The most distinctive feature of this site is a tryptophan in one of the target's loops, with a lysine just before it in the chain. Around that pair lie helices rich in hydrophobic residues and strands that carry both an acid and an arginine. The target is a glycosyltransferase family 1 protein from Pectobacteriaceae, possibly a single domain of it. The binder is a 64-residue minibinder that meets it with two helices. The structures here are models, and every effect on binding is computed, not measured at the bench.

Target sequence: MLLRLAIMVWKGVCWLMMSLLYVLKLLLTTHYNHRERQNVVFHTVYSGKWLLSDNAAACGRPVVIRDALNHFQPGVELIYFGDESPDQMWGDKKLKDENEAVDMANQMLQRVLGQRHRVLNVA
Starting binder sequence: SPPDEDERRRRFVRTFAALPRFVEAYRARVRAAGPSASRRSRIEDAIRFVDLQQSLFAELFELA

The predicted pose of the binder on its target:
Amino acid sequence: MLLRLAIMVWKGVCWLMMSLLYVLKLLLTTHYNHRERQNVVFHTVYSGKWLLSDNAAACGRPVVIRDALNHFQPGVELIYFGDESPDQMWGDKKLKDENEAVDMANQMLQRVLGQRHRVLNVA
Amino acid sequence: SPPDEDERRRRFVRTFAALPRFVEAYRARVRAAGPSASRRSRIEDAIRFVDLQQSLFAELFELA
Repeated sequence: MLLRLAIMVWKGVCWLMMSLLYVLKLLLTTHYNHRERQNVVFHTVYSGKWLLSDNAAACGRPVVIRDALNHFQPGVELIYFGDESPDQMWGDKKLKDENEAVDMANQMLQRVLGQRHRVLNVA
Repeated sequence: SPPDEDERRRRFVRTFAALPRFVEAYRARVRAAGPSASRRSRIEDAIRFVDLQQSLFAELFELA
């Protein structure tokens, strides 16, 4: 009885935290777009879900940026536990198709984190 | 979502432990960047951190 109630309370807390973080993200994104619009040359057009490595020592997500010529460059963002610097890895080719660049970014991420990984969801 | 309760519990513990670890990773990056970091760079890093934390809470919600 008390265990089930505790689980329900915890899920409520998680939901509230996800909601607060979503609102905070919207505020930061709106503030960023308003203040930085005039001087932006490259745009991140896709950011995938964060994947936790099997050893939990790192998280990564696929990313795609669009340049001024509407070409798309795939990449990966990484955050390492215990390392001071985040890392970004970019593909050698720019692509004309956004979906192809997204697929390549996901492939690059899988290679970096290995095939055993956990999806960090917003669901 | 396998019915293995032990695996679900291990994933929960691991994900829960990741919350403070990546908070500290964010704080370390802010310190390393110092006063020379651009406004754009600071906002982008904050969004990245918020997305990561949101993903962790989403996983904890699913596993609970």

The loop tryptophan is W50 and its neighbor is K49. In the starting model, the binder's R48, L52 and S55, all on helix 2, pack against W50. R48 also forms a salt bridge with the target's E77, despite sitting near its R61. Further along helix 2, F57 and F61 settle among the target's helical residues, including C14 and M18. On helix 1, F12 and F16 pack on the target's W10, while F22 lies against L52, C59 and I79. This design is the first baseline.

Trial 1 tests F22→Y + E59→D, one on each binder helix. With this pair, the binder is expected to bind about as tightly as before, so the baseline stays. Y22 keeps F22's packing on the target's L52 and C59 but loses I79, and the neighboring R21 loses its side-chain H-bond to the backbone of A56. Position 59 has no steady target contact before or after. Tyrosine is phenylalanine plus a polar hydroxyl, which probably explains how little changes.

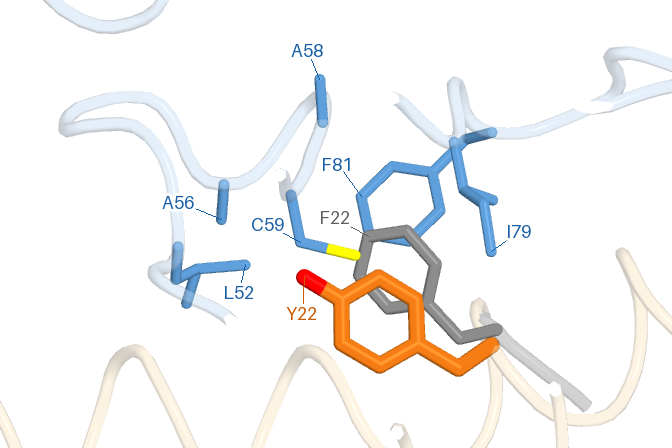
Close-up of F22→Y, with the old side chain gray, the new one orange and target residues L52, A56, A58, C59, I79 and F81 blue. Throughout, dashed lines are the polar contacts of just the one model drawn; the text goes by what most predictions agree on, which may be fewer bonds.

Trial 2 tests V50→I + S55→D, both on helix 2. The double mutation is predicted to boost affinity for the target, and it becomes the new baseline. I50 packs on the same target residues as V50 did: L21, L24 and K25. S55 touches only W50, whereas D55 packs on K49 as well and its side chain H-bonds to the backbone of W50. Aspartate's negative charge likely suits the lysine, though the trial cannot divide the credit between the two mutations.

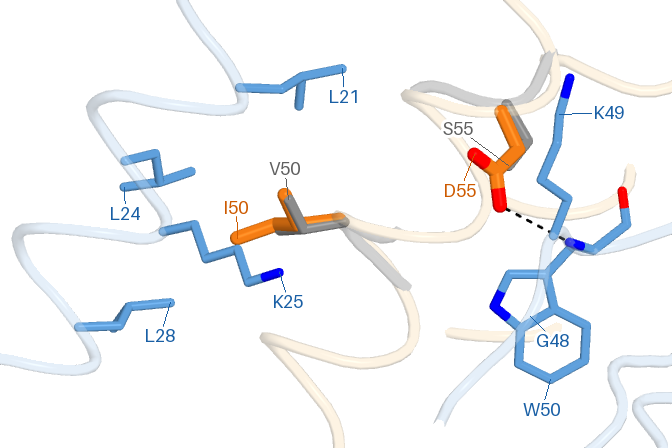
Close-up of V50→I + S55→D beside target residues L21, L24, K25, L28, G48, K49 and W50.

Trial 3 tests F16→K + I50→T. The variant shows far weaker predicted binding, and the baseline stays. F16 packs on the target's W10, and I50 on L21, L24 and K25. The model of the variant is too uncertain for its new contacts to be read. Both mutations replace a hydrophobic side chain with a more polar one at a hydrophobic contact, a plausible cause, but either could be the main culprit.

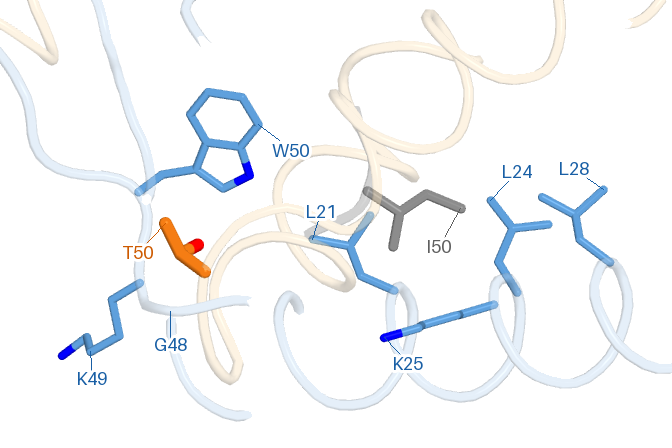
Close-up of I50→T, laid onto the earlier design's pose, near target residues L21, L24, K25, L28, G48, K49 and W50.

Trial 4 tests R11→T + F22→I, both on helix 1. Predicted affinity class: severely compromised, so the baseline stays. R11 has no steady target contact. F22 now packs on the target's L52, A58, C59, I79 and F81, but the variant yields no pose reliable enough to show what I22 does. Isoleucine is also hydrophobic, and the contacts do not explain so large a drop.

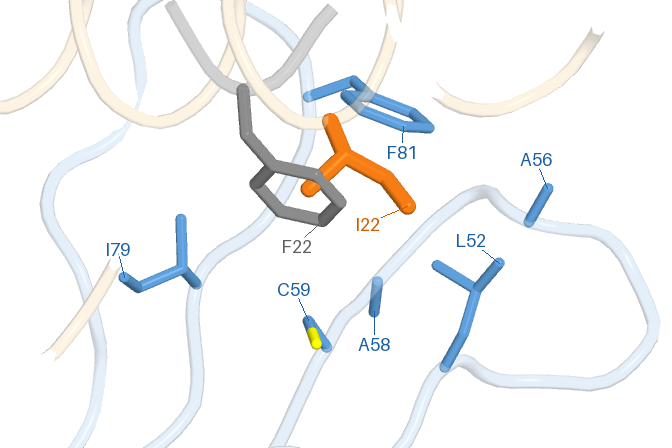
Close-up of F22→I, laid onto the earlier design's pose, with target residues L52, A56, A58, C59, I79 and F81.

Trial 5 tests E7→L + Q54→L. With these mutations, the binder is expected to bind far less tightly, and the baseline stays. E7 touches nothing steadily, and neither does L7. Q54 packs on the target's L21 and H-bonds through its side chain to the backbone of M18; L54 gives up that bond but packs on both residues. The whole pose shifts, however, and F12 and F16 both lose W10. That lost aromatic packing may account for the drop, but which mutation causes the shift is unresolved.

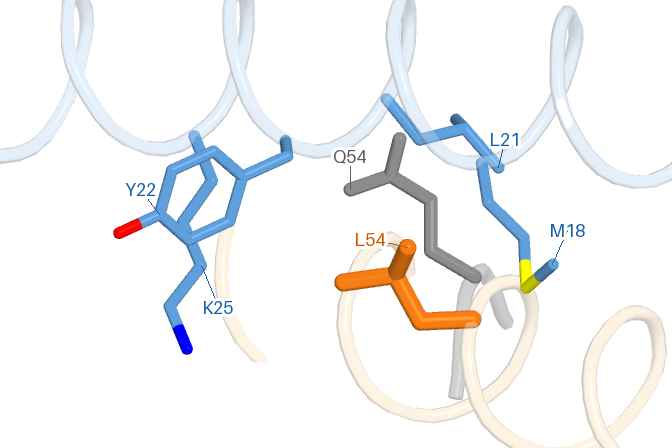
Close-up of Q54→L, with the old binder laid onto the new pose, around target residues M18, L21, Y22 and K25.

Trial 6 tests R39→E + F61→L on helix 2. The pair is predicted to compromise affinity severely, and the baseline stays. R39 only grazes the target's H31, while F61 packs firmly on K11, C14 and M18. The variant's own contacts cannot be read with confidence. Leucine is smaller than phenylalanine and may fill this spot less well, but the charge reversal at 39 could also contribute.

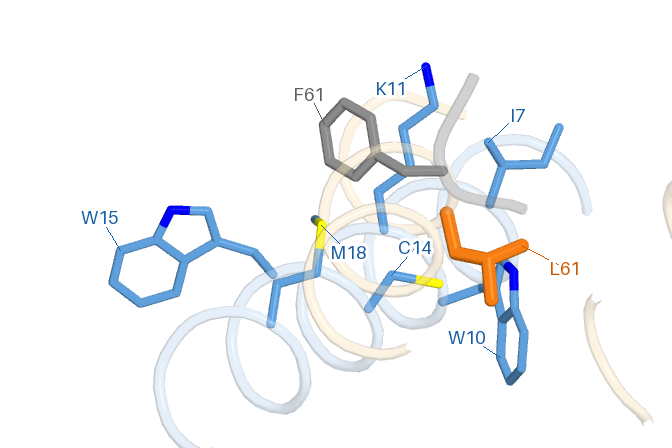
Close-up of F61→L, laid onto the earlier design's pose, near target residues I7, W10, K11, C14, W15 and M18.

Trial 7 tests F22→K + L52→R. The variant shows far weaker predicted binding, and the baseline stays. F22 has its broad hydrophobic contacts, and the binder's L52 packs on the target's W50 and C59. No dependable pose emerges for the replacements. Placing two positive charges where two hydrophobic side chains had been is the likely problem, though their separate effects are unknown.

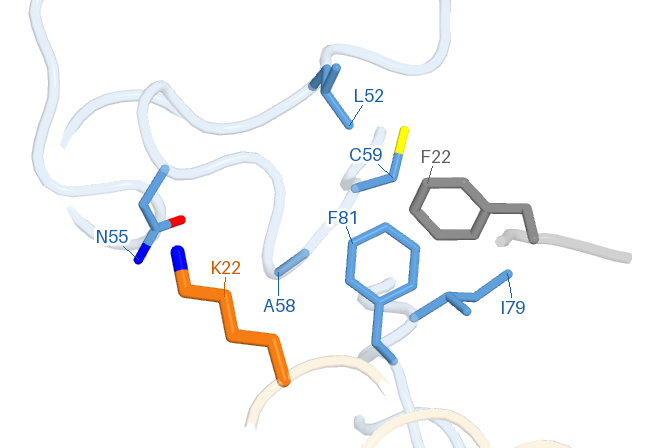
Close-up of F22→K, laid onto the earlier design's pose, with target residues L52, N55, A58, C59, I79 and F81.

Trial 8 tests A18→V + R48→Q. Predicted affinity class: severely compromised, with the baseline retained. A18 packs on the target's L52. R48 packs on W50 and I79 and forms the salt bridge with E77. The variant's pose is unreliable, but uncharged glutamine cannot form a salt bridge, which may be part of the cost. The added bulk at 18 remains a second suspect.

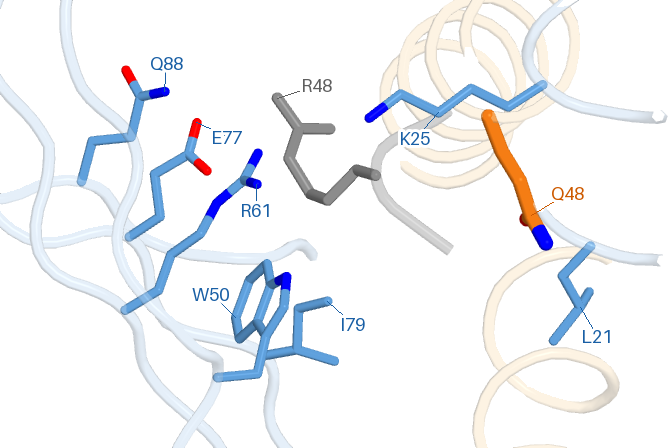
Close-up of R48→Q, laid onto the earlier design's pose, near target residues L21, K25, W50, R61, E77, I79 and Q88.

Trial 9 tests A25→V + F61→H. With this pair, the binder is expected to bind far less tightly, and the baseline stays. A25 makes only glancing contact with the target's I79, Y80 and G82, while F61 still packs on K11, C14 and M18. Again the new contacts cannot be trusted. Histidine has a ring, but a smaller and more polar one than phenylalanine's, so it may suit this hydrophobic contact less well; A25→V is not ruled out.

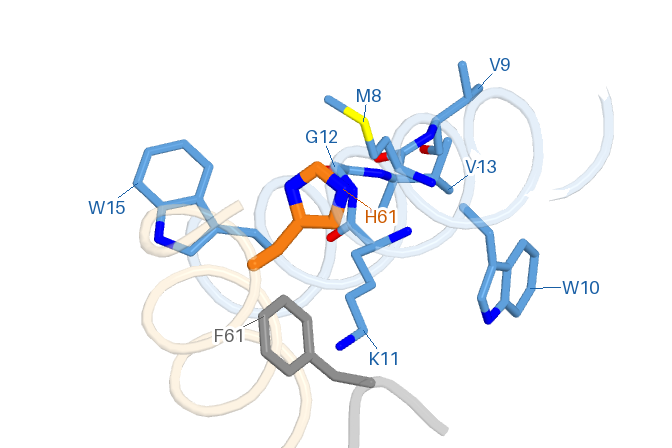
Close-up of F61→H, laid onto the earlier design's pose, with target residues M8, V9, W10, K11, G12, V13 and W15.

Trial 10 tests F22→V alone. The mutation is predicted to boost affinity for the target, and the variant becomes the new baseline. V22 itself keeps only F81 of F22's five packing partners. Around it, though, R21 regains its side-chain H-bond to the backbone of A56, A25 packs on F81, and the binder's F49 packs on I79. The smaller side chain may leave room for these neighbors, although that does not explain the isoleucine result in trial 4.

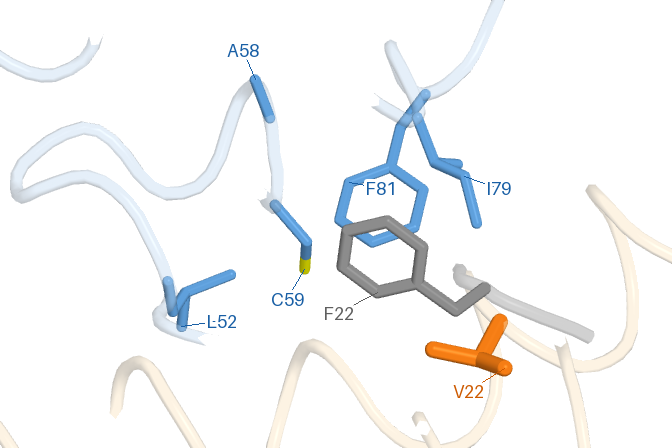
Close-up of F22→V beside target residues L52, A58, C59, I79 and F81.

Trial 11 tests D55→R. The variant shows far weaker predicted binding, and the baseline stays. D55's packing on K49 and W50 and its H-bond to the W50 backbone all vanish, and R55 finds no steady partner. The pose shifts, costing helix 1 contacts from R14, A18 and R21. Repulsion between the new arginine and K49 is a likely reason.

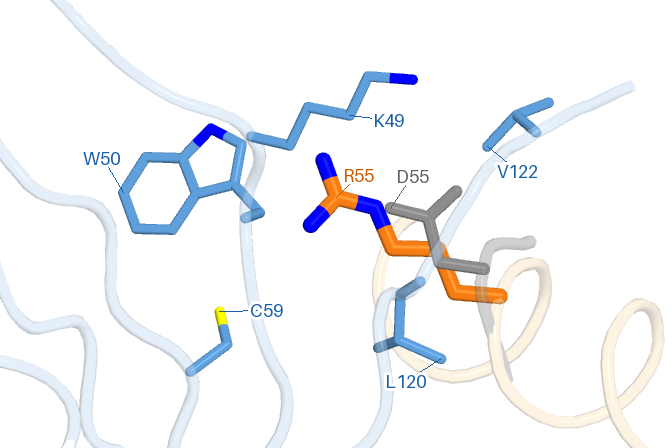
Close-up of D55→R, with target residues K49, W50, C59, L120 and V122.

Trial 12 tests V22→Y. Predicted affinity class: essentially unaltered, so the baseline stays. Y22 gives up F81 but packs on C59 and I79, and its side chain H-bonds to the backbone of A56 and A58. Meanwhile A25 loses F81, F49 loses I79 and I47 loses L28. The gains and losses appear to offset each other.

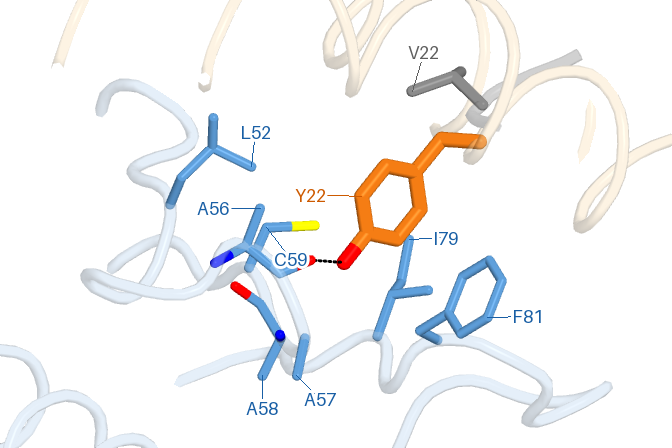
Close-up of V22→Y, near target residues L52, A56, A57, A58, C59, I79 and F81.

Trial 13 tests D55→E. With this mutation, the binder is expected to bind less tightly, and the baseline stays. E55 still packs on K49 and W50, but the H-bond to the W50 backbone is gone. Because the charge is unchanged, the longer side chain's failure to keep that bond is the likelier cause.

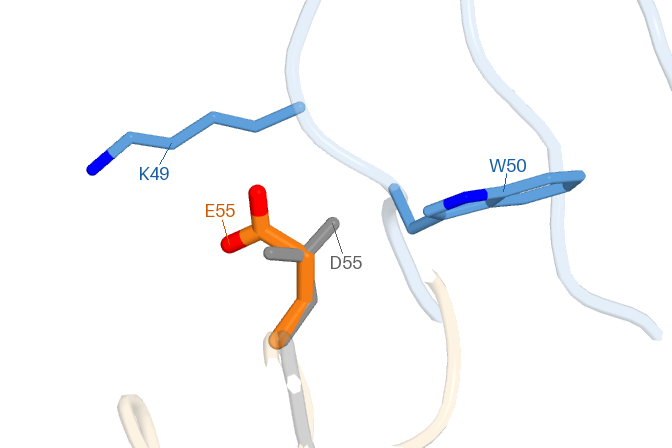
Close-up of D55→E, with target residues K49 and W50.

Trial 14 tests Q54→L + A58→Q. The pair is predicted to boost affinity for the target, and it becomes the new baseline. L54 trades Q54's H-bond to the M18 backbone for packing on both M18 and L21, while Q58 packs on M18, which A58 only grazed. Elsewhere, R29 exchanges a salt bridge with D87 for packing on P86. Leucine's hydrophobic character probably suits M18 and L21, but the two mutations are not separated.

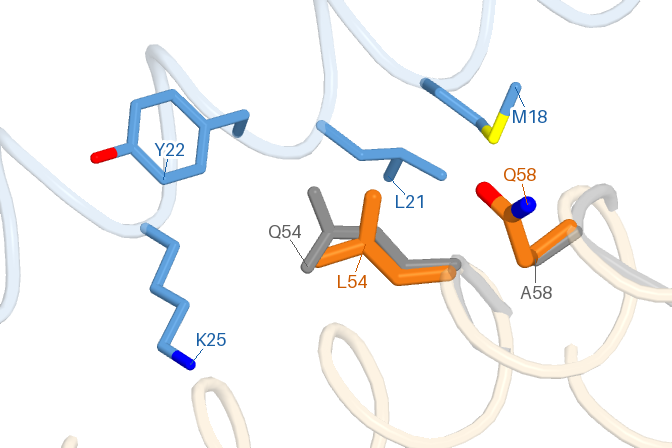
Close-up of Q54→L + A58→Q around target residues M18, L21, Y22 and K25.

Trial 15 tests R21→E + I50→L. The variant shows far weaker predicted binding, and the baseline stays. R21 packs on F81 and H-bonds to the backbone of A56; E21 has no steady contact. L50 keeps L24 and K25 but loses L21. The pose shifts, and R14, A18 and V22 each lose a partner. Losing R21's contacts may matter, but trial 2 shows that its H-bond alone is dispensable.

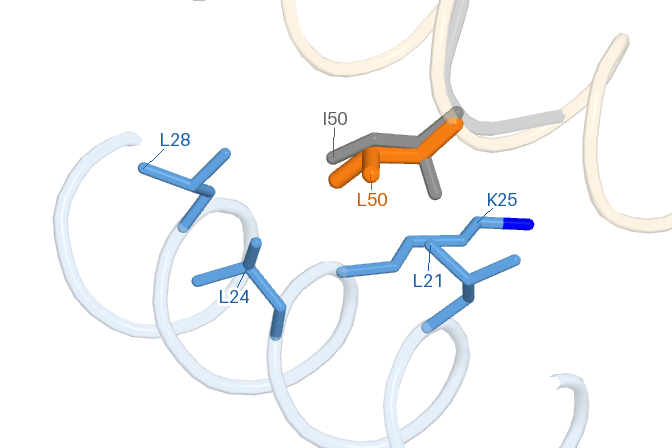
Close-up of I50→L, with the old binder laid onto the new pose, near target residues L21, L24, K25 and L28.

Trial 16 tests R39→A + E62→N. Predicted affinity class: severely compromised, and the baseline stays. R39 sits near the target's R35, a like charge, and E62 merely grazes K49. The variant has no trustworthy pose, and such modest contacts do not explain so large a loss.

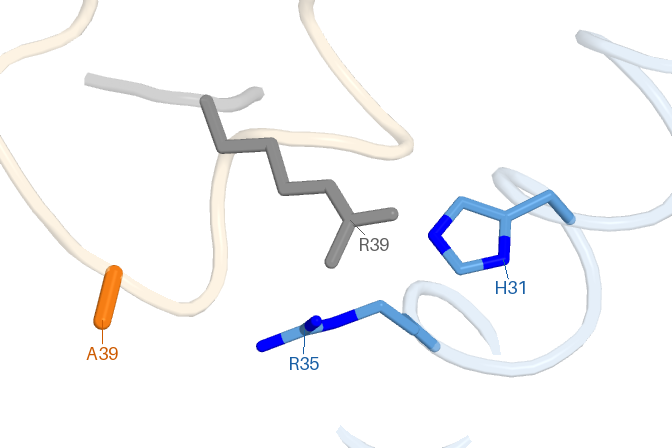
Close-up of R39→A, laid onto the earlier design's pose, with target residues H31 and R35.

The best design overall is the one from trial 14, predicted to bind far better than the start. It carries F22→V, V50→I, Q54→L, S55→D and A58→Q.

Final binder sequence: SPPDEDERRRRFVRTFAALPRVVEAYRARVRAAGPSASRRSRIEDAIRFIDLQLDLFQELFELA

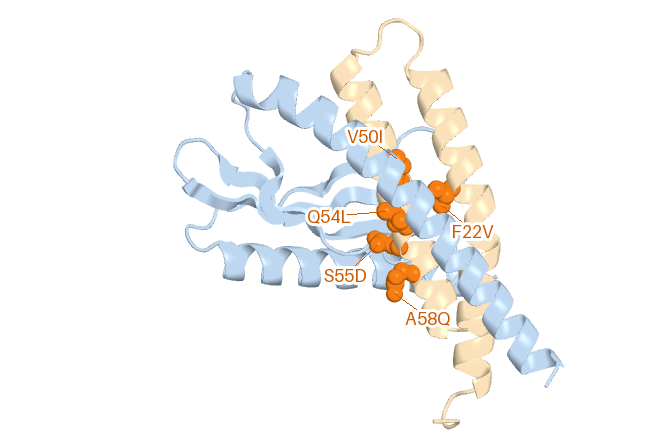
The whole final complex, with the target pale blue, the binder pale orange and the side chains that differ from the start shown as orange spheres.

For this target, the predictions favor a binder built around helix 2. Position 55 gives the clearest lesson: it wants a short acid that can meet K49 and H-bond to the W50 backbone. Glutamate is predicted to be worse and arginine much worse. Position 22 does best with valine; phenylalanine and tyrosine are tolerated, while isoleucine and lysine appear only in failed pairs.

Other lessons are less certain because mutations came together. Position 61 seems to want phenylalanine against K11, C14 and M18, since both pairs that replace it fail. Position 50 favors isoleucine against L21, L24 and K25, and position 54 accepts leucine in the final design, though that same mutation failed alongside E7→L. Keeping F12 and F16 on W10, R48 near E77 and W50, and R21 near A56 and F81 looks prudent. So does keeping R39, even though its contacts do not show why. Above all, avoid placing positive charge beside K49 or polar groups in the hydrophobic contacts, and test uncertain mutations one at a time.